Scientist: The binder covers a surface made mostly of loops and short strands on the probable endolytic peptidoglycan transglycosylase RlpA from Myxococcota.

The target is: MSQRARASRAILALLLAIAACSSPAKPPTKKPPPKAWSGTQTGLATWYGGKHHGGPTASGERFDKRALTAAHRTLKMQTRVRVTNKKNGRSVIVRINDRGPFGNAKRIIDVSEKAAEVLDMIEAGVVPVTVEIIK

The starting minibinder is: MTQEELGYAVRGALSQEDQEAVFRVLAAIMEGEEEALEQFEALVEYARKSPEKEKLRKVLEELKKLIIEKYGEKLKPKLEEFMKRLEESQ

Predicted complex (target, then binder):
């Protein structure tokens, strides 16, 4: 009984360690990512609805609509950016933890619901923004 | 399947490393035909070595359809040539 319990815990710990070791190694590519940008990007922001409750993100984190996070197509995971709503001047700092949006090239970032509240963009849904990398 | 739908599907199905490789292709498709072809070829080479090769094959078939839909049937022979490399031993 205790030997099987120890084996079960050891297997679980190994699986968790494998999952942790599988985080952000980059696959090989022959060329740099498309178009580097100079640290400021202008385009449209949208926000995630609360529908992907507990769902996966590309970073391996669960989507949490109350966290200040965002999706971006190319920025490194965990990059912090300042998003500024050009309509009203409001800003928020978010952490990139997901990939996208992929449907419209003019949309450059999808922010969490909490970030959209700070930006005062919930009702508008889509707003022009600047995105600026910070440390 | 749309680009957005494929992006959502891979989040739950692939390891993080393999997801990043797929997302590079999705981003490249939005940049242009040349970028799409380059990153598609790179994903094929990556997939040959992946323990999730069969899942990546299915993703590559969907990516091929998306590239052809956006940039035209003229690319089909080249994309099929890249796909054949997936089966070559290394």
């Amino acid at each position: 009984m205790s030997q099987r319990a120890r084996a079960s815990r050891a297997i679980l710990a190994l699986l968790l360690a494998i999952a942790a070791c599988s985080s952000p190694a980059k696959p090989p590519t022959k060329k740099p990512p498309p178009k580097a940008w100079s640290g400021t990007q202008t385009g449209l922001a949208t926000w995630y609805g609360g529908k992907h409750h507990g769902g996966p993100t590309a970073s391996g984190e669960r989507f949490d609509k109350r966290a200040l996070t965002a999706a971006h197509r190319t920025l490194k995971m965990q990059t912090r950016v300042r998003v500024t709503n050009k309509k009203n001047g409001r800003s928020v700092i978010v952490r990139i933890n997901d990939r996208g949006p992929f449907g419209n090239a003019k949309r450059i970032i999808d922010v969490s619901e909490k970030a959209a509240e700070v930006l005062d963009m919930i009702e508008a849904g889509v707003v022009p923004v600047t995105v600026e990398i910070i440390k | 399947m749309t680009q957005e739908e494929l992006g959502y599907a891979v989040r739950g199905a692939l390891s993080q490393e393999d997801q990043e490789a797929v997302f590079r292709v999705l981003a490249a498709i939005m940049e242009g035909e040349e970028e799409a072809l380059e990153q598609f070829e790179a994903l094929v080479e990556y997939a040959r070595k992946s323990p999730e090769k069969e899942k990546l094959r299915k993703v590559l078939e969907e990516l091929k359809k998306l590239i052809i839909e956006k940039y035209g049937e003229k690319l089909k022979p080249k994309l099929e040539e890249f796909m054949k490399r997936l089966e070559e031993s290394q």

Colleague: All structures and binding effects here are computed estimates that experiments would have to confirm. The binder's first two helices meet target F102, while charged side chains pair with target D98 and R99.

Scientist: What does the first step, F23N+E35D, do?

Colleague: It ranks far lower, with no reliable placement on the target. Binder F23, in helix 2, lies against target A58, R99 and F102, whereas E35 has no lasting contact. Trading the ring for a small polar group is the likelier cause.

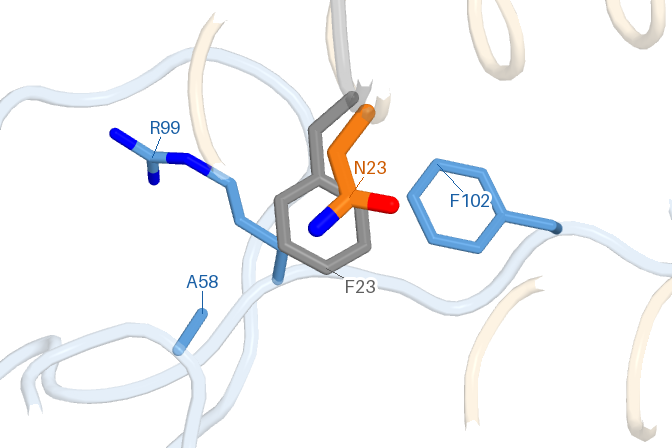
F23N on the earlier pose near target A58, R99 and F102, with the old side chain gray, the new orange and target residues blue. Only one of the repeated predictions is pictured each time, with dashes for its possible hydrogen bonds; some don't hold up in repeat predictions, and the text doesn't count them.

Scientist: And R11K+L26F?

Colleague: The prediction is about level, so neither edit stays. Lysine in the binder's loop preserves the salt bridge to target D98, and F26 meets target F102 as leucine does. The binder shifts, though, and its E4 loses hydrogen bonds to the target backbone.

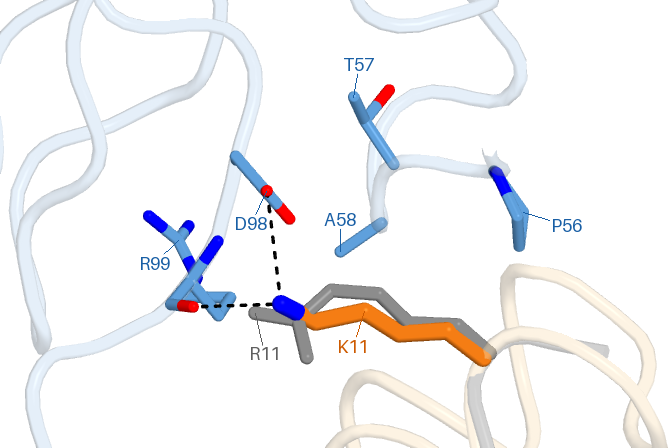
R11K beside target P56, T57, A58, D98 and R99.

Scientist: What about E20L+F23E, both in helix 2?

Colleague: That comes out far behind, without a trustworthy pose. Leucine cannot replace E20's salt bridge to target R99, and glutamate puts a charge where the ring sits. Either could be responsible.

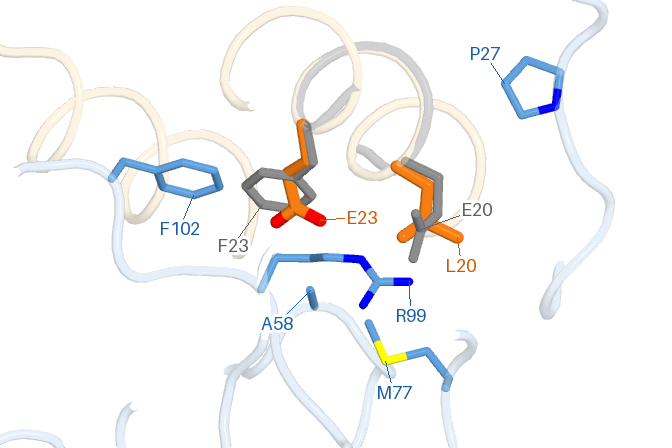
E20L+F23E on the earlier pose near target A58, R99 and F102.

Scientist: How does F23E+M30E fare?

Colleague: It also ranks far lower, and no convincing complex emerges. Binder M30 rests against target F102, N104 and A105, so both edits bring charge to what is probably a sheltered patch around F102.

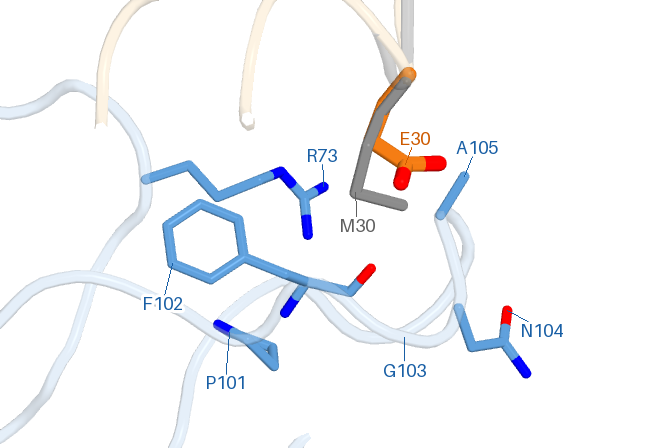
M30E on the earlier pose near target F102, N104 and A105.

Scientist: E17Q+Y46F?

Colleague: The ranking hardly moves, and the working design stays. These positions, in helices 2 and 3, lack steady target contact before and after, which may explain why removing a charge and a hydroxyl matters little.

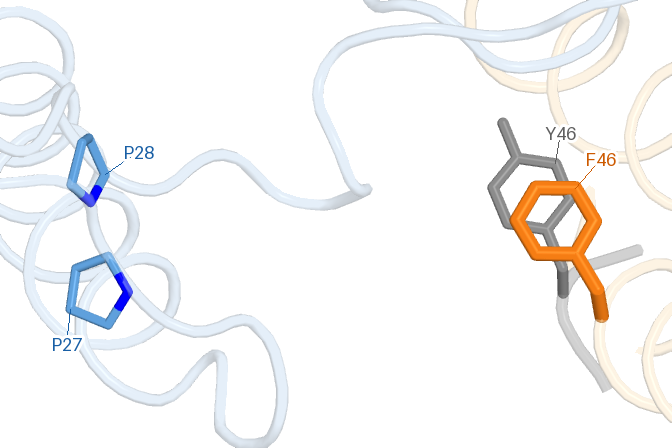
Y46F near target P27 and P28.

Scientist: What happens with Y8W+E38M?

Colleague: It roughly ties and is not kept. In helix 1, the larger ring holds on to target H52 and also reaches target Y48, while binder M38 grazes target P32. The extra contact brings no predicted advantage.

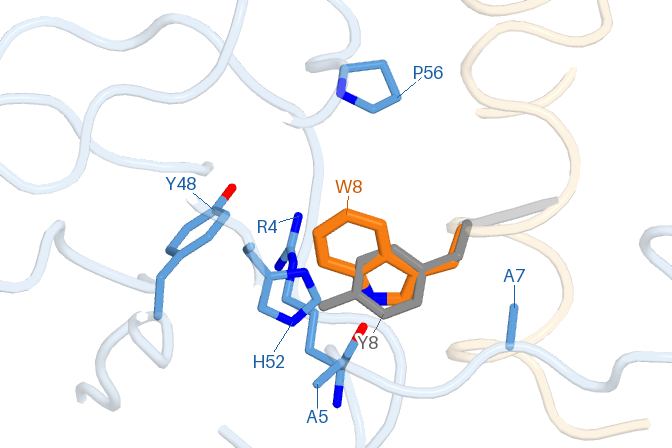
Y8W with target Y48, H52 and P56.

Scientist: And F23I+L26P?

Colleague: The pair falls far behind in the prediction, leaving no dependable pose. Both original residues touch target F102. Isoleucine lacks the flat aromatic face, and proline may disrupt helix 2.

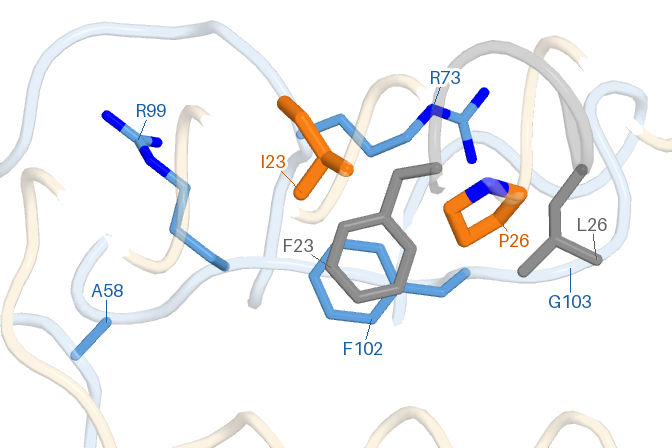
F23I+L26P near target A58, R99 and F102.

Scientist: Where does E20D+E31R land?

Colleague: It ranks lower. Aspartate keeps the charge but loses the bridge to target R99, presumably because it is shorter. Position 31 trades contact with target P34 for a brush with T74, and binder Q16 leaves target S59, so the cause is not isolated.

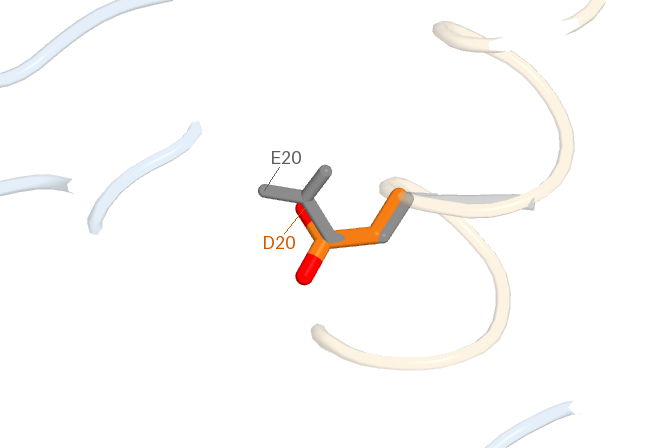
E20D, with no target residue close enough to draw.

Scientist: What about E4Q+F23I?

Colleague: This step comes out far behind, with no credible placement. Binder E4, in helix 1, hydrogen-bonds to the backbone of target F102 and G103. Neutral glutamine may do that less well, but losing the ring at 23 could be enough by itself.

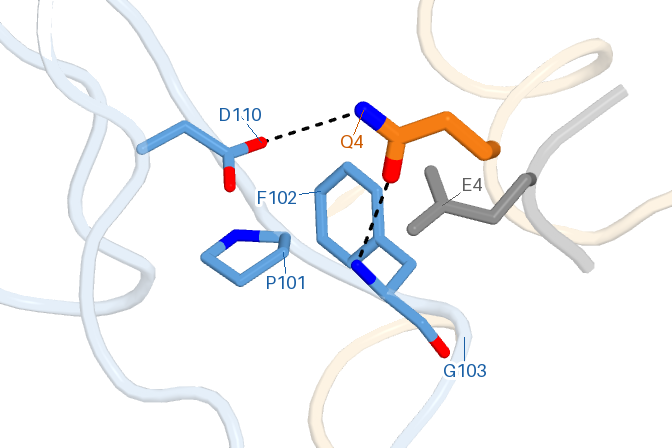
E4Q near target P101, F102 and G103.

Scientist: And E4M+M30W?

Colleague: It ranks far lower. Methionine cannot reproduce E4's hydrogen bonds and loses steady contact. Tryptophan touches target G103 instead of F102, N104 and A105, perhaps because it is too bulky for that niche.

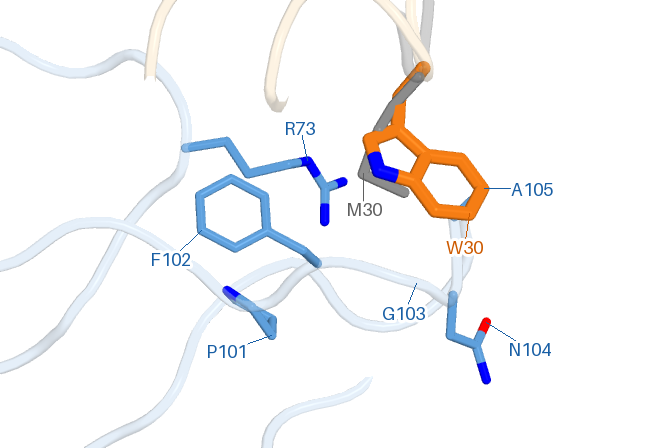
M30W beside target F102, G103, N104 and A105.

Scientist: How does Q3M+E69K do?

Colleague: It comes out ahead and becomes the working design. Position 3, in helix 1, still touches target F102, and nonpolar methionine plausibly suits that ring better than an amide. Position 69, in helix 4, stays out of contact, though its charge reversal could contribute. Binder Y8 slips off target H52 as the pose adjusts.

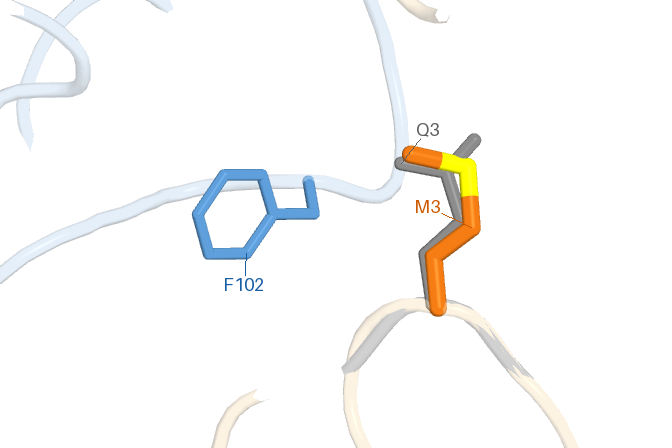
Q3M beside target F102.

Scientist: From there, Q39N+E41A in helix 3?

Colleague: The rank is essentially unchanged, so both are dropped. The shorter asparagine gives up a faint touch on target P32 and P33, and position 41 has no steady contact either way. Binder Y8 regains target H52, with a hydrogen bond, but no net benefit shows.

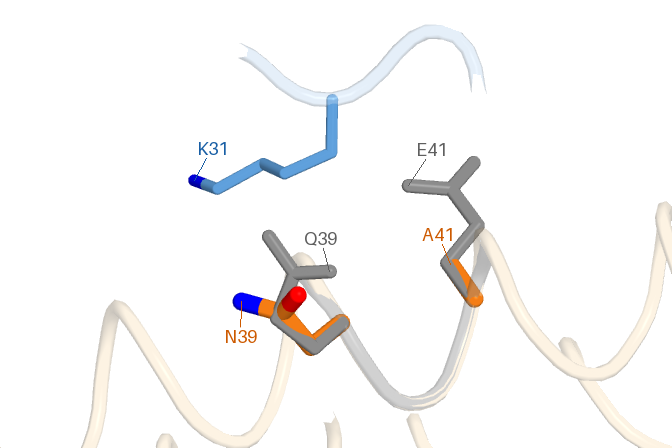
Q39N+E41A with target K31.

Scientist: What does F23L+E38G give?

Colleague: A design that ranks lower. Leucine still meets target R99 and F102 but misses A58, suggesting that it fills the site incompletely. Glycine only skims target P32 and may also loosen helix 3.

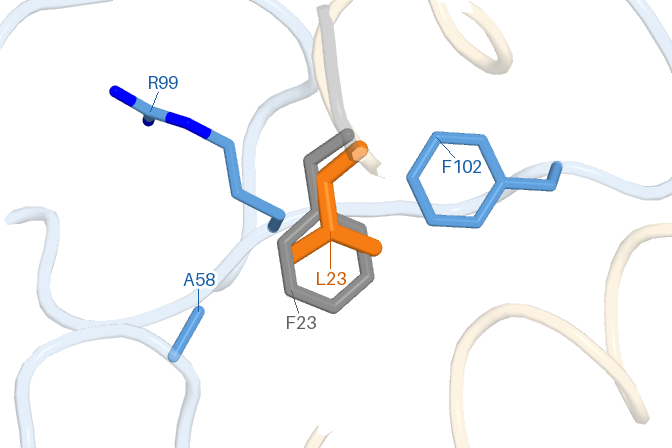
F23L with target A58, R99 and F102.

Scientist: M30V+S89E?

Colleague: This ranks higher, and both edits join the working design. Valine retains contact with target R73, F102 and A105, though not N104 here. A compact nonpolar group may fit more neatly, but E89, in the binder's tail and without steady contact, could share the credit.

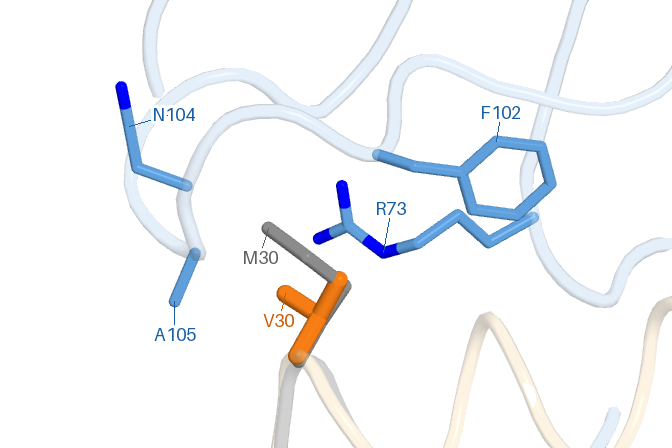
M30V among target R73, F102, N104 and A105.

Scientist: And E20S+E35Y?

Colleague: The prediction puts it behind. Tyrosine in helix 3 gains contact with target K31, but serine forfeits the salt bridge to target R99. That loss probably outweighs the gain, in keeping with the other replacements of binder E20.

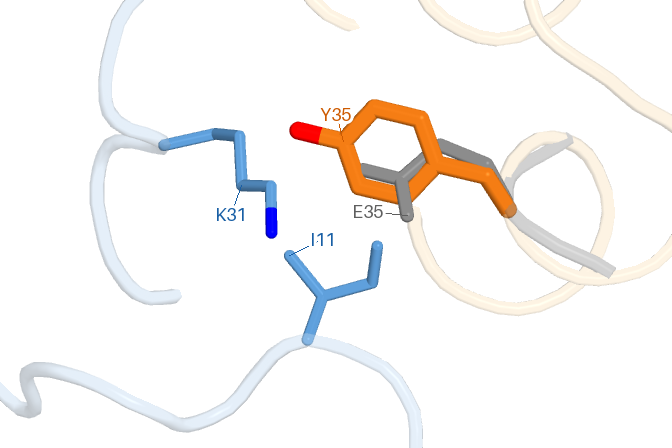
E35Y near target I11 and K31.

Scientist: What about V10I+R11K?

Colleague: It comes out ahead and is carried forward. Position 10, ending helix 1, remains out of contact. Lysine keeps arginine's contacts with target P56 and T57 and its bridge to D98, but drops the hydrogen bond to the R99 backbone. The contacts don't explain the gain, and R11K only ties when paired with L26F.

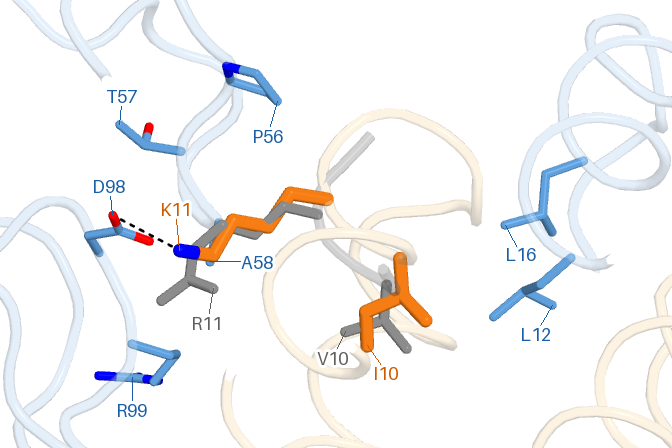
V10I+R11K near target P56, T57, D98 and R99.

Scientist: Which design is best overall?

Colleague: The one carrying Q3M+V10I+R11K+M30V+E69K+S89E, which ranks far higher than the start and has a confidently predicted interface.

Its sequence is: MTMEELGYAIKGALSQEDQEAVFRVLAAIVEGEEEALEQFEALVEYARKSPEKEKLRKVLEELKKLIIKKYGEKLKPKLEEFMKRLEEEQ

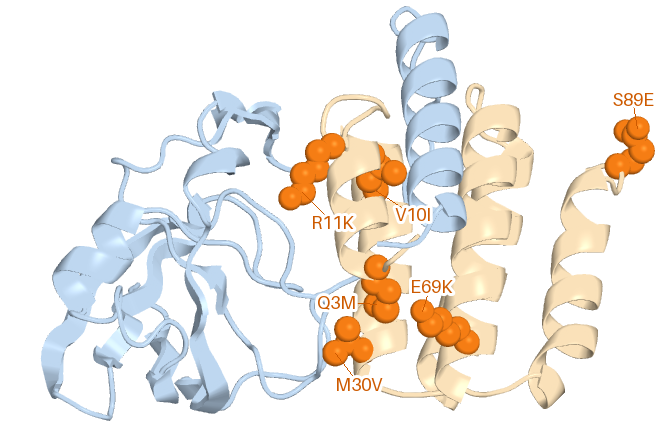
The final complex, with the target pale blue, the binder pale orange and side chains that differ from the start as orange spheres.

Scientist: So what does this target want from a binder?

Colleague: The predictions favor nonpolar side chains around target F102: binder M3, L26, a compact V30 and especially aromatic F23, since every variant replacing it falls behind. Around that patch, they favor glutamate at binder position 20 to reach target R99, a positive side chain at 11 for target D98, and E4 and Q16 to hydrogen-bond with the target backbone.

The edits all come in pairs, so these preferences are inferences. With that caution, the predictions argue against charge at binder positions 23 or 30, tryptophan at 30, proline within helix 2, and giving up the glutamates at 4 and 20.